Substitutions in a nanobody against a LysR domain-containing regulator

The target was a LysR domain-containing putative transcriptional regulator from Enterobacteriaceae: MINSNRPIINLDLELLRTFVAVADRKTFSAAAETICRTQSAVSQQMQRLEQLVGKELFIRHGCNKLLTEYGFQLLRYARKILDFNDEACQTLIFNHCTSLGIAQKIVSCKSTKLSPW

The starting nanobody, numbered sequentially rather than by an antibody scheme, was: QVQLVESGGGLVQAGGSLRLACIASGRSLDGLEIAWFRQAPGKEREFVAAIIWYTGTTYYGESVKGRFTISRDNAKNTVYLQMNRLKPEDTAVYFCAAGRIIIDGGYRPSDYDFWGQGTQVTVSS

Folding the sequences together gives this model.
Amino acid sequence: MINSNRPIINLDLELLRTFVAVADRKTFSAAAETICRTQSAVSQQMQRLEQLVGKELFIRHGCNKLLTEYGFQLLRYARKILDFNDEACQTLIFNHCTSLGIAQKIVSCKSTKLSPW
Amino acid sequence: QVQLVESGGGLVQAGGSLRLACIASGRSLDGLEIAWFRQAPGKEREFVAAIIWYTGTTYYGESVKGRFTISRDNAKNTVYLQMNRLKPEDTAVYFCAAGRIIIDGGYRPSDYDFWGQGTQVTVSS
């Protein structure tokens, strides 16, 4: 049931991609490599995502970070949201405009890999 | 609460193989990292291998890399440790453990909230 007093929250896709990269690569530094960012930018993005959702996604335990239960639940949704975004782009943009500047922007993001993400 | 029950331990000659199983119950494993640790007499628990349940991604301790394989069966809520080319140094009690997914860290017993009772593996020369 939707509470009409709650503000609308738009989850930033860039923040969600960084979050998924952190979870998949298991370190902030490896995630940074994957998304063409610095480790400090990844850390700032994760803090921003935590502030946006109002919950901790990571909790410190000694020298380690652990993904919280809320963090895991958000991760499941993040993967689905990104999958839909990528499906739409693949279907409607890349199949439609394969020779245009969208392909060039994707190629210029990182090494010459073909993946649109 | 997660309950973990190990099985498959026993006596084996050096060079042999064993397959351990860790059967989990009580809750979904989706948000958990499952690991095997081992403890030889008089020593601290040593990390052996881990698997992130949701993705299937695996990690290995240096002393077992290339010889041991961790895997999962989603339908049976079971994690396996296939141990090949066993050495007398692999003799230990093997424990299955479960905890939250570790980011930017090592694999320490204190990071795992749930533990099995352990299963003895003895490798004779």

All structures and outcomes here are computed predictions, and none was tested experimentally.

When I52W/I101V was applied to the starting design, predicted binding went up. In CDR2, I52 had only grazed target K26, whereas tryptophan reached target A23, L67, F72 and L75. In CDR3, V101 kept the backbone hydrogen bond and packing with target L67 and added contact with K26. Covering a hydrophobic patch with the indole seems the likelier source of the gain, though the substitutions were not separated. This variant became the parent.

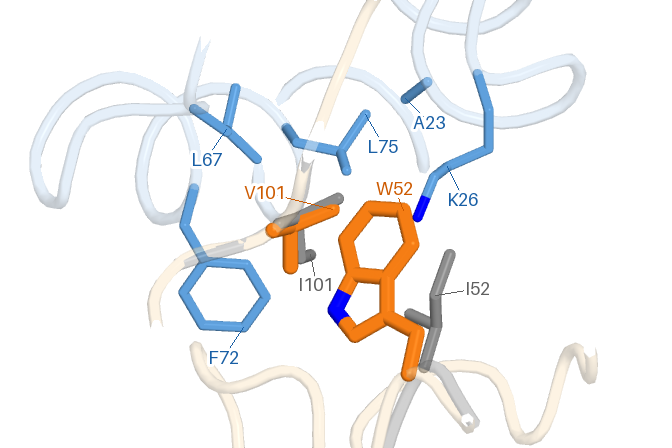
I52W and I101V with target A23, K26, L67, F72 and L75, with old side chains in gray, new ones in orange and target residues in blue. The close-ups each come from a single predicted structure, whose polar contacts are dashed; the discussion ignores those that don't recur across predictions.

Relative to the parent, D30M/Y54E weakened the modelled association. Methionine at CDR1 position 30 touched target F72 as aspartate had. In CDR2, Y54 had lain against target F72, R76 and R79, but glutamate kept only F72, and binder W52 lost target L67 and F72. A negative charge apparently could not replace a ring beside those arginines.

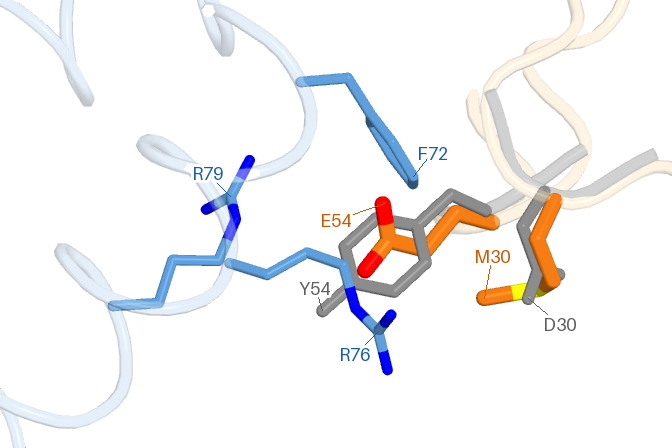
Y54E and D30M with target F72, R76 and R79.

The D104P/Y107G/R108Y variant's predicted binding fell far below the parent's. Binder D104 had hydrogen-bonded to the target backbone at K26 and F28, and R108 at H61, while Y107 had only brushed target K26. The variant could not be placed reliably, so its contacts are unknown. Proline lacks both an amide hydrogen and a carboxylate and may have disrupted CDR3, but any of the three could have contributed.

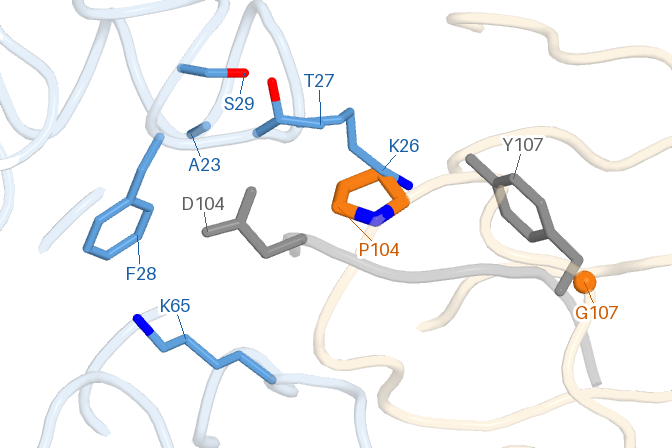
D104P and Y107G, laid onto the parent's pose, with target A23, K26, T27, F28, S29 and K65.

Binding after Y59W/D104N was predicted to be weaker. In CDR2, Y59 had rested on target K26, whereas tryptophan merely skimmed R25, and binder V101 lost its packing against target L67. N104 preserved the aspartate's contacts. The lost packing could explain the decline, although removing the charge at 104 may also have mattered.

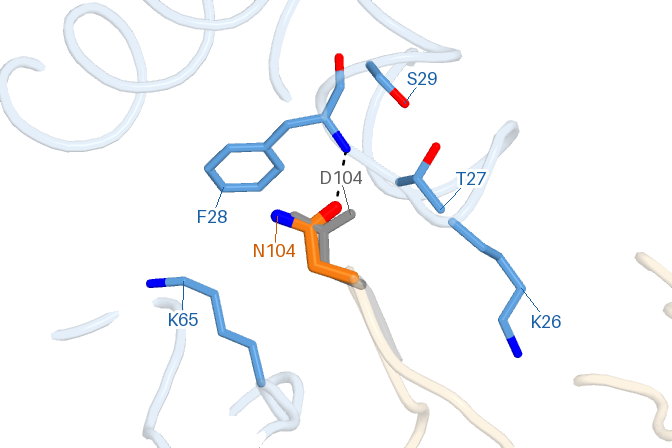
D104N with target K26, T27, F28, S29 and K65.

Against the parent, Y54F/R108I roughly tied on predicted affinity and was not kept. Phenylalanine held target F72 and R76 but not R79. In CDR3, I108 gave up the arginine's hydrogen bond to the target H61 backbone and scarcely reached N64. Neither that bond nor the tyrosine hydroxyl appeared essential.

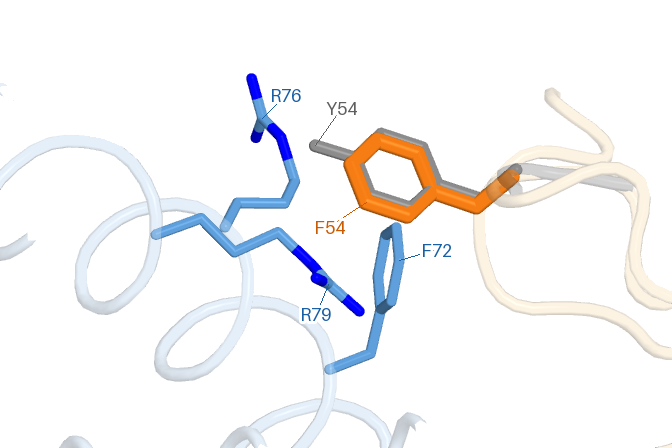
Y54F with target F72, R76 and R79.

With R100L/G106D applied to CDR3, computed binding rose. Leucine kept the arginine's contact with target L66 and added E69, while D106 made the same backbone hydrogen bond to target N64 as glycine. Binder D111 also gained target L66, though V101 no longer packed against target L67. Leucine plausibly suited its nonpolar neighbour, and replacing glycine may have stiffened the loop. Both were carried into the new parent.

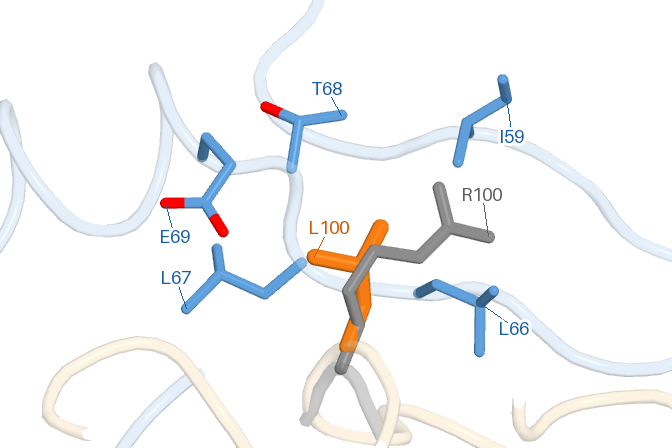
R100L with target I59, L66, L67, T68 and E69.

Compared with this parent, Y54I/I103V/R108D greatly weakened the predicted association. I54 retained target F72 but lost R76. In CDR3, I103 had nestled among target K26, F28, F58 and K65. The shorter valine lost K26 and F28, despite gaining L66 and a backbone bond to target T27. Binder W52 and V101 also lost target K26, while position 108 stayed peripheral. The packing around that lysine seemed to have loosened.

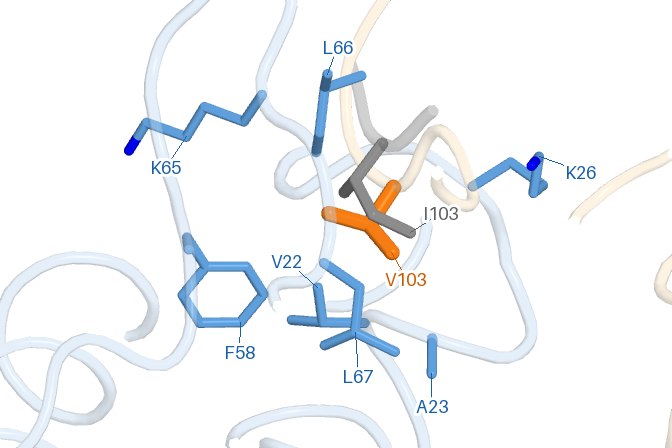
I103V with target V22, A23, K26, F58, K65, L66 and L67.

The Y54I/I103V variant's modelled binding also trailed the parent's by a wide margin, so R108D was not needed for a large loss. I54 again let go of target R76. V103 kept its backbone bond to target K65 and touched V22 and F58, but no longer packed against K26, F28 or K65. Backbone pairing evidently did not make up for the missing side-chain contacts.

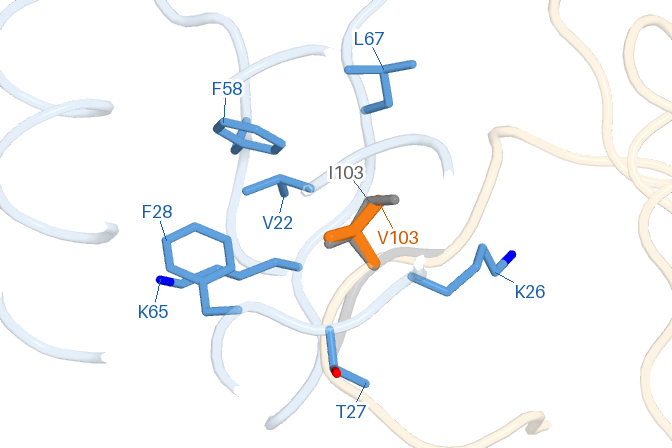
I103V with target V22, K26, T27, F28, F58, K65 and L67.

Predicted binding after Y54H/R108L was weaker. Histidine touched target F72 but lost R76, while binder position 108 only traded a glancing contact with target C63 for one with N64. Since phenylalanine had been tolerated, position 54 appeared to need a ring large enough to span target F72 and R76.

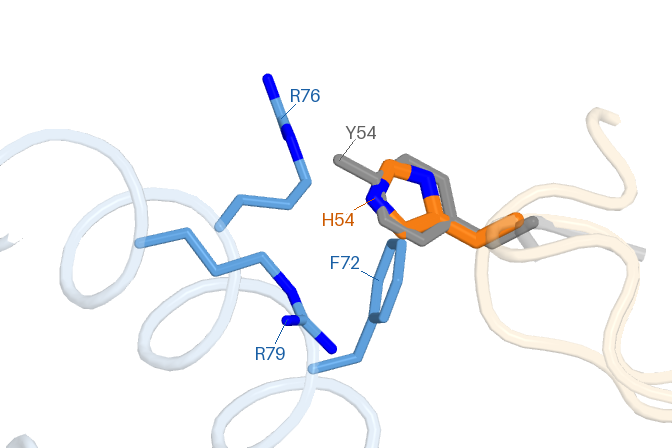
Y54H with target F72, R76 and R79.

Against the parent, D104H/S110Q lost on computed affinity. Histidine gave up the aspartate's hydrogen bonds to target K26 and F28 and its packing with T27 and F28, making only a backbone bond to K65. Binder W52 and V101 lost target K26, and I103 lost target F28. CDR3 position 110 hardly met target H61 either way, so a poor fit of the bulkier ring at 104 is the likelier cause.

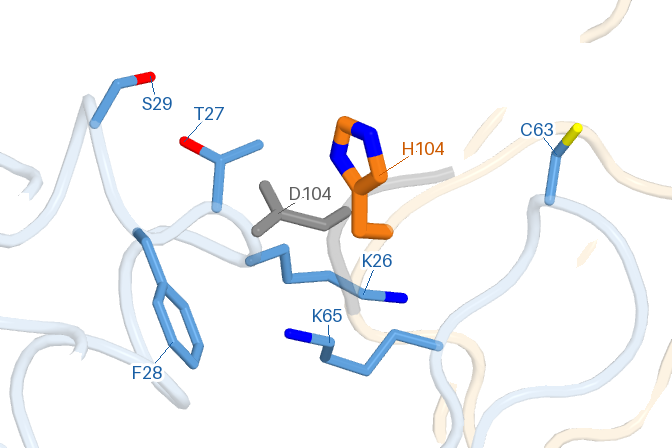
D104H with target K26, T27, F28, S29, C63 and K65.

When Y54I/R108D was applied, predicted binding went down. Isoleucine once more reached target F72 without R76, and binder D108 stayed at the margin near target N64. The drop was smaller than when I103V had accompanied this same pair, indicating that shortening residue 103 carried its own cost.

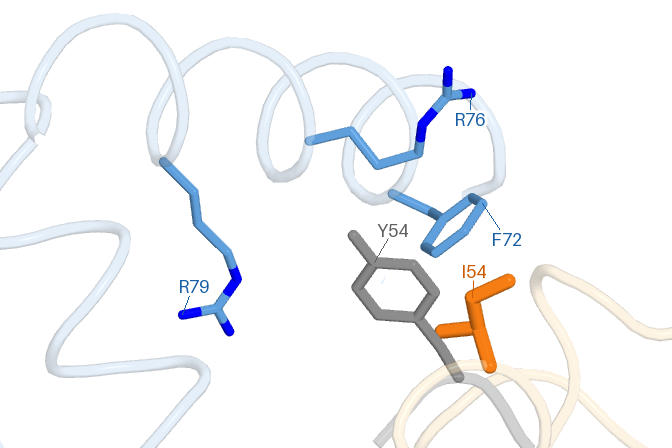
Y54I with target F72, R76 and R79.

Relative to the parent, G31Y/I103N/D106G sharply weakened the modelled association. G31 in CDR1 had barely reached target F72, and D106G undid an earlier substitution at a position bonded to target N64. No dependable complex emerged to show new contacts. A polar asparagine would probably sit poorly where I103 had met target F28 and F58, but its effect was not isolated.

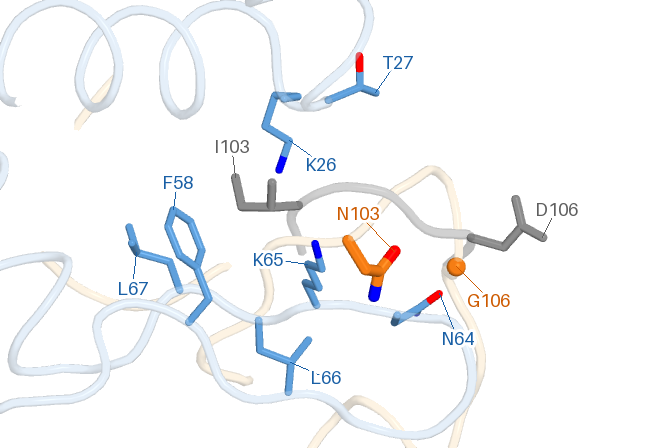
I103N and D106G, laid onto the parent's pose, with target K26, T27, F58, N64, K65, L66 and L67.

The D30G/S110H/D111T variant outperformed the parent in predicted binding. G30 largely withdrew from target F72, and H110, like serine, only brushed target H61. In CDR3, T111 kept the hydrogen bond to target N64 and contact with L66 but lost the bond to H61. Binder D104 gained a backbone bond to target K65, while W52, L100 and I103 each shed some packing. These contacts do not readily explain the gain. All three substitutions passed into the new parent.

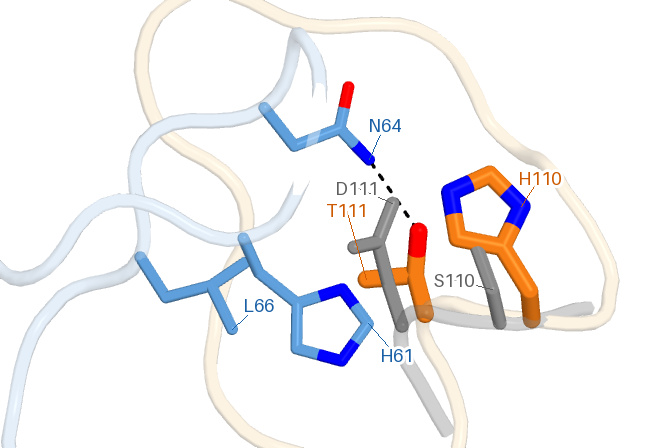
D111T and S110H with target H61, N64 and L66.

Binding after I102R/D106S was computed to be much weaker. Both CDR3 positions kept their backbone bonds, to target K26 and N64 respectively, but arginine lost the isoleucine's packing against target L66. Binder T111 also lost its hydrogen bond to target N64, though it and L100 gained other contacts. A charged side chain probably suited the L66 surface poorly, but D106S may share the blame.

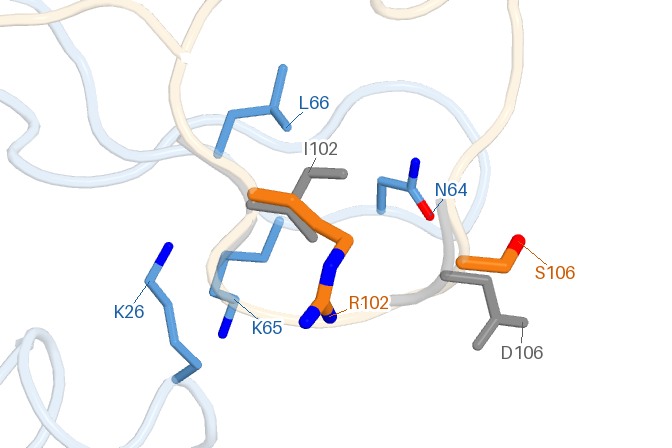
I102R and D106S with target K26, N64, K65 and L66.

Against the parent, W52Y/H110T lost on predicted affinity. Tryptophan had covered target A23, K26, L67 and L75, whereas tyrosine reached only K26. Binder position 110 remained at the fringe of target H61. With isoleucine and tyrosine both missing the hydrophobic patch, the indole's size seemed to matter.

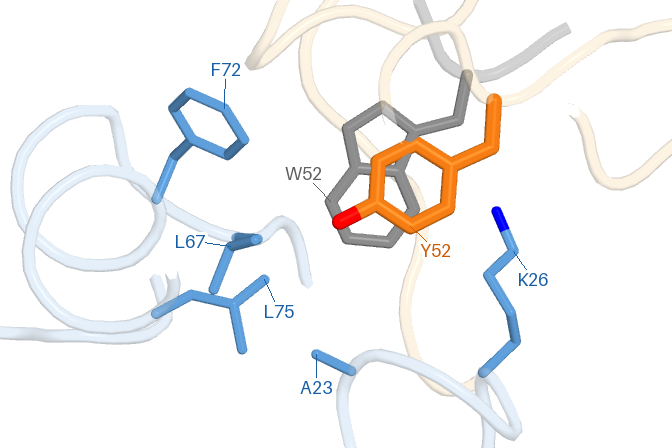
W52Y with target A23, K26, L67, F72 and L75.

When E33D/I103V was applied, modelled binding fell steeply. In CDR1, aspartate preserved the glutamate's salt bridge to target K26. V103 again lost target K26 and F28, while gaining packing with K65 and L66 and a backbone bond to T27. Binder D104 lost its hydrogen bond to the target F28 backbone. This resembled the other valine variants, though a cost from E33D cannot be excluded.

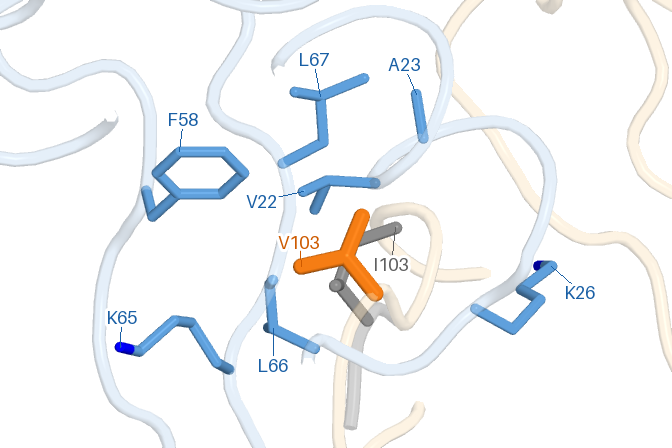
I103V with target V22, A23, K26, F58, K65, L66 and L67.

The best design carried D30G/I52W/R100L/I101V/G106D/S110H/D111T, had a confidently modelled interface and was predicted to bind far better than the start: QVQLVESGGGLVQAGGSLRLACIASGRSLGGLEIAWFRQAPGKEREFVAAIWWYTGTTYYGESVKGRFTISRDNAKNTVYLQMNRLKPEDTAVYFCAAGLVIIDGDYRPHTYDFWGQGTQVTVSS

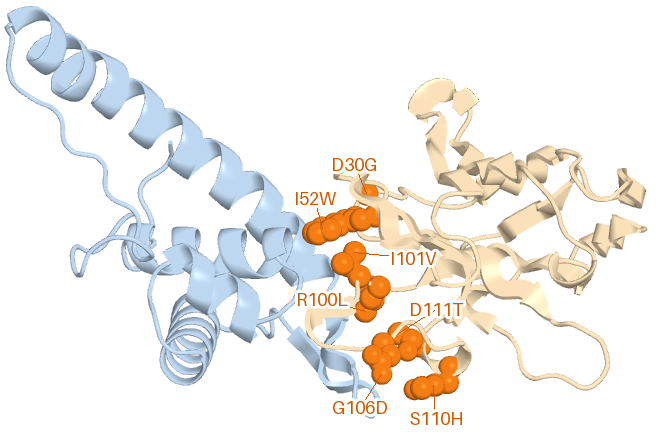
The final complex, with the target in pale blue, the binder in pale orange and side chains that differ from the start as orange spheres.

Overall, the predictions favored a CDR3 whose residues 101 to 104 made backbone hydrogen bonds with target K26, K65 and L67. Along that stretch they preferred isoleucine at 103 against target F28 and F58, aspartate at 104 bonding to the F28 backbone, and aliphatic residues at 100 and 102 over target L66. Binder D106 and T111 added hydrogen bonds to target N64. In CDR2 they favored tryptophan at 52 for target A23, L67 and L75, and tyrosine or phenylalanine at 54 across target F72 and R76. Target K26 was a hub, meeting binder E33 through a salt bridge and W52, Y59, V101 and I103 through packing. Binder R27 formed a further salt bridge with target E69.

Because substitutions came in groups, these single-position preferences remain inferences. The predictions disfavored variants with a shorter or polar residue at 103, arginine at 102, a smaller side chain at 52, tryptophan at 59, glutamate, isoleucine or histidine at 54, or proline, asparagine or histidine at 104.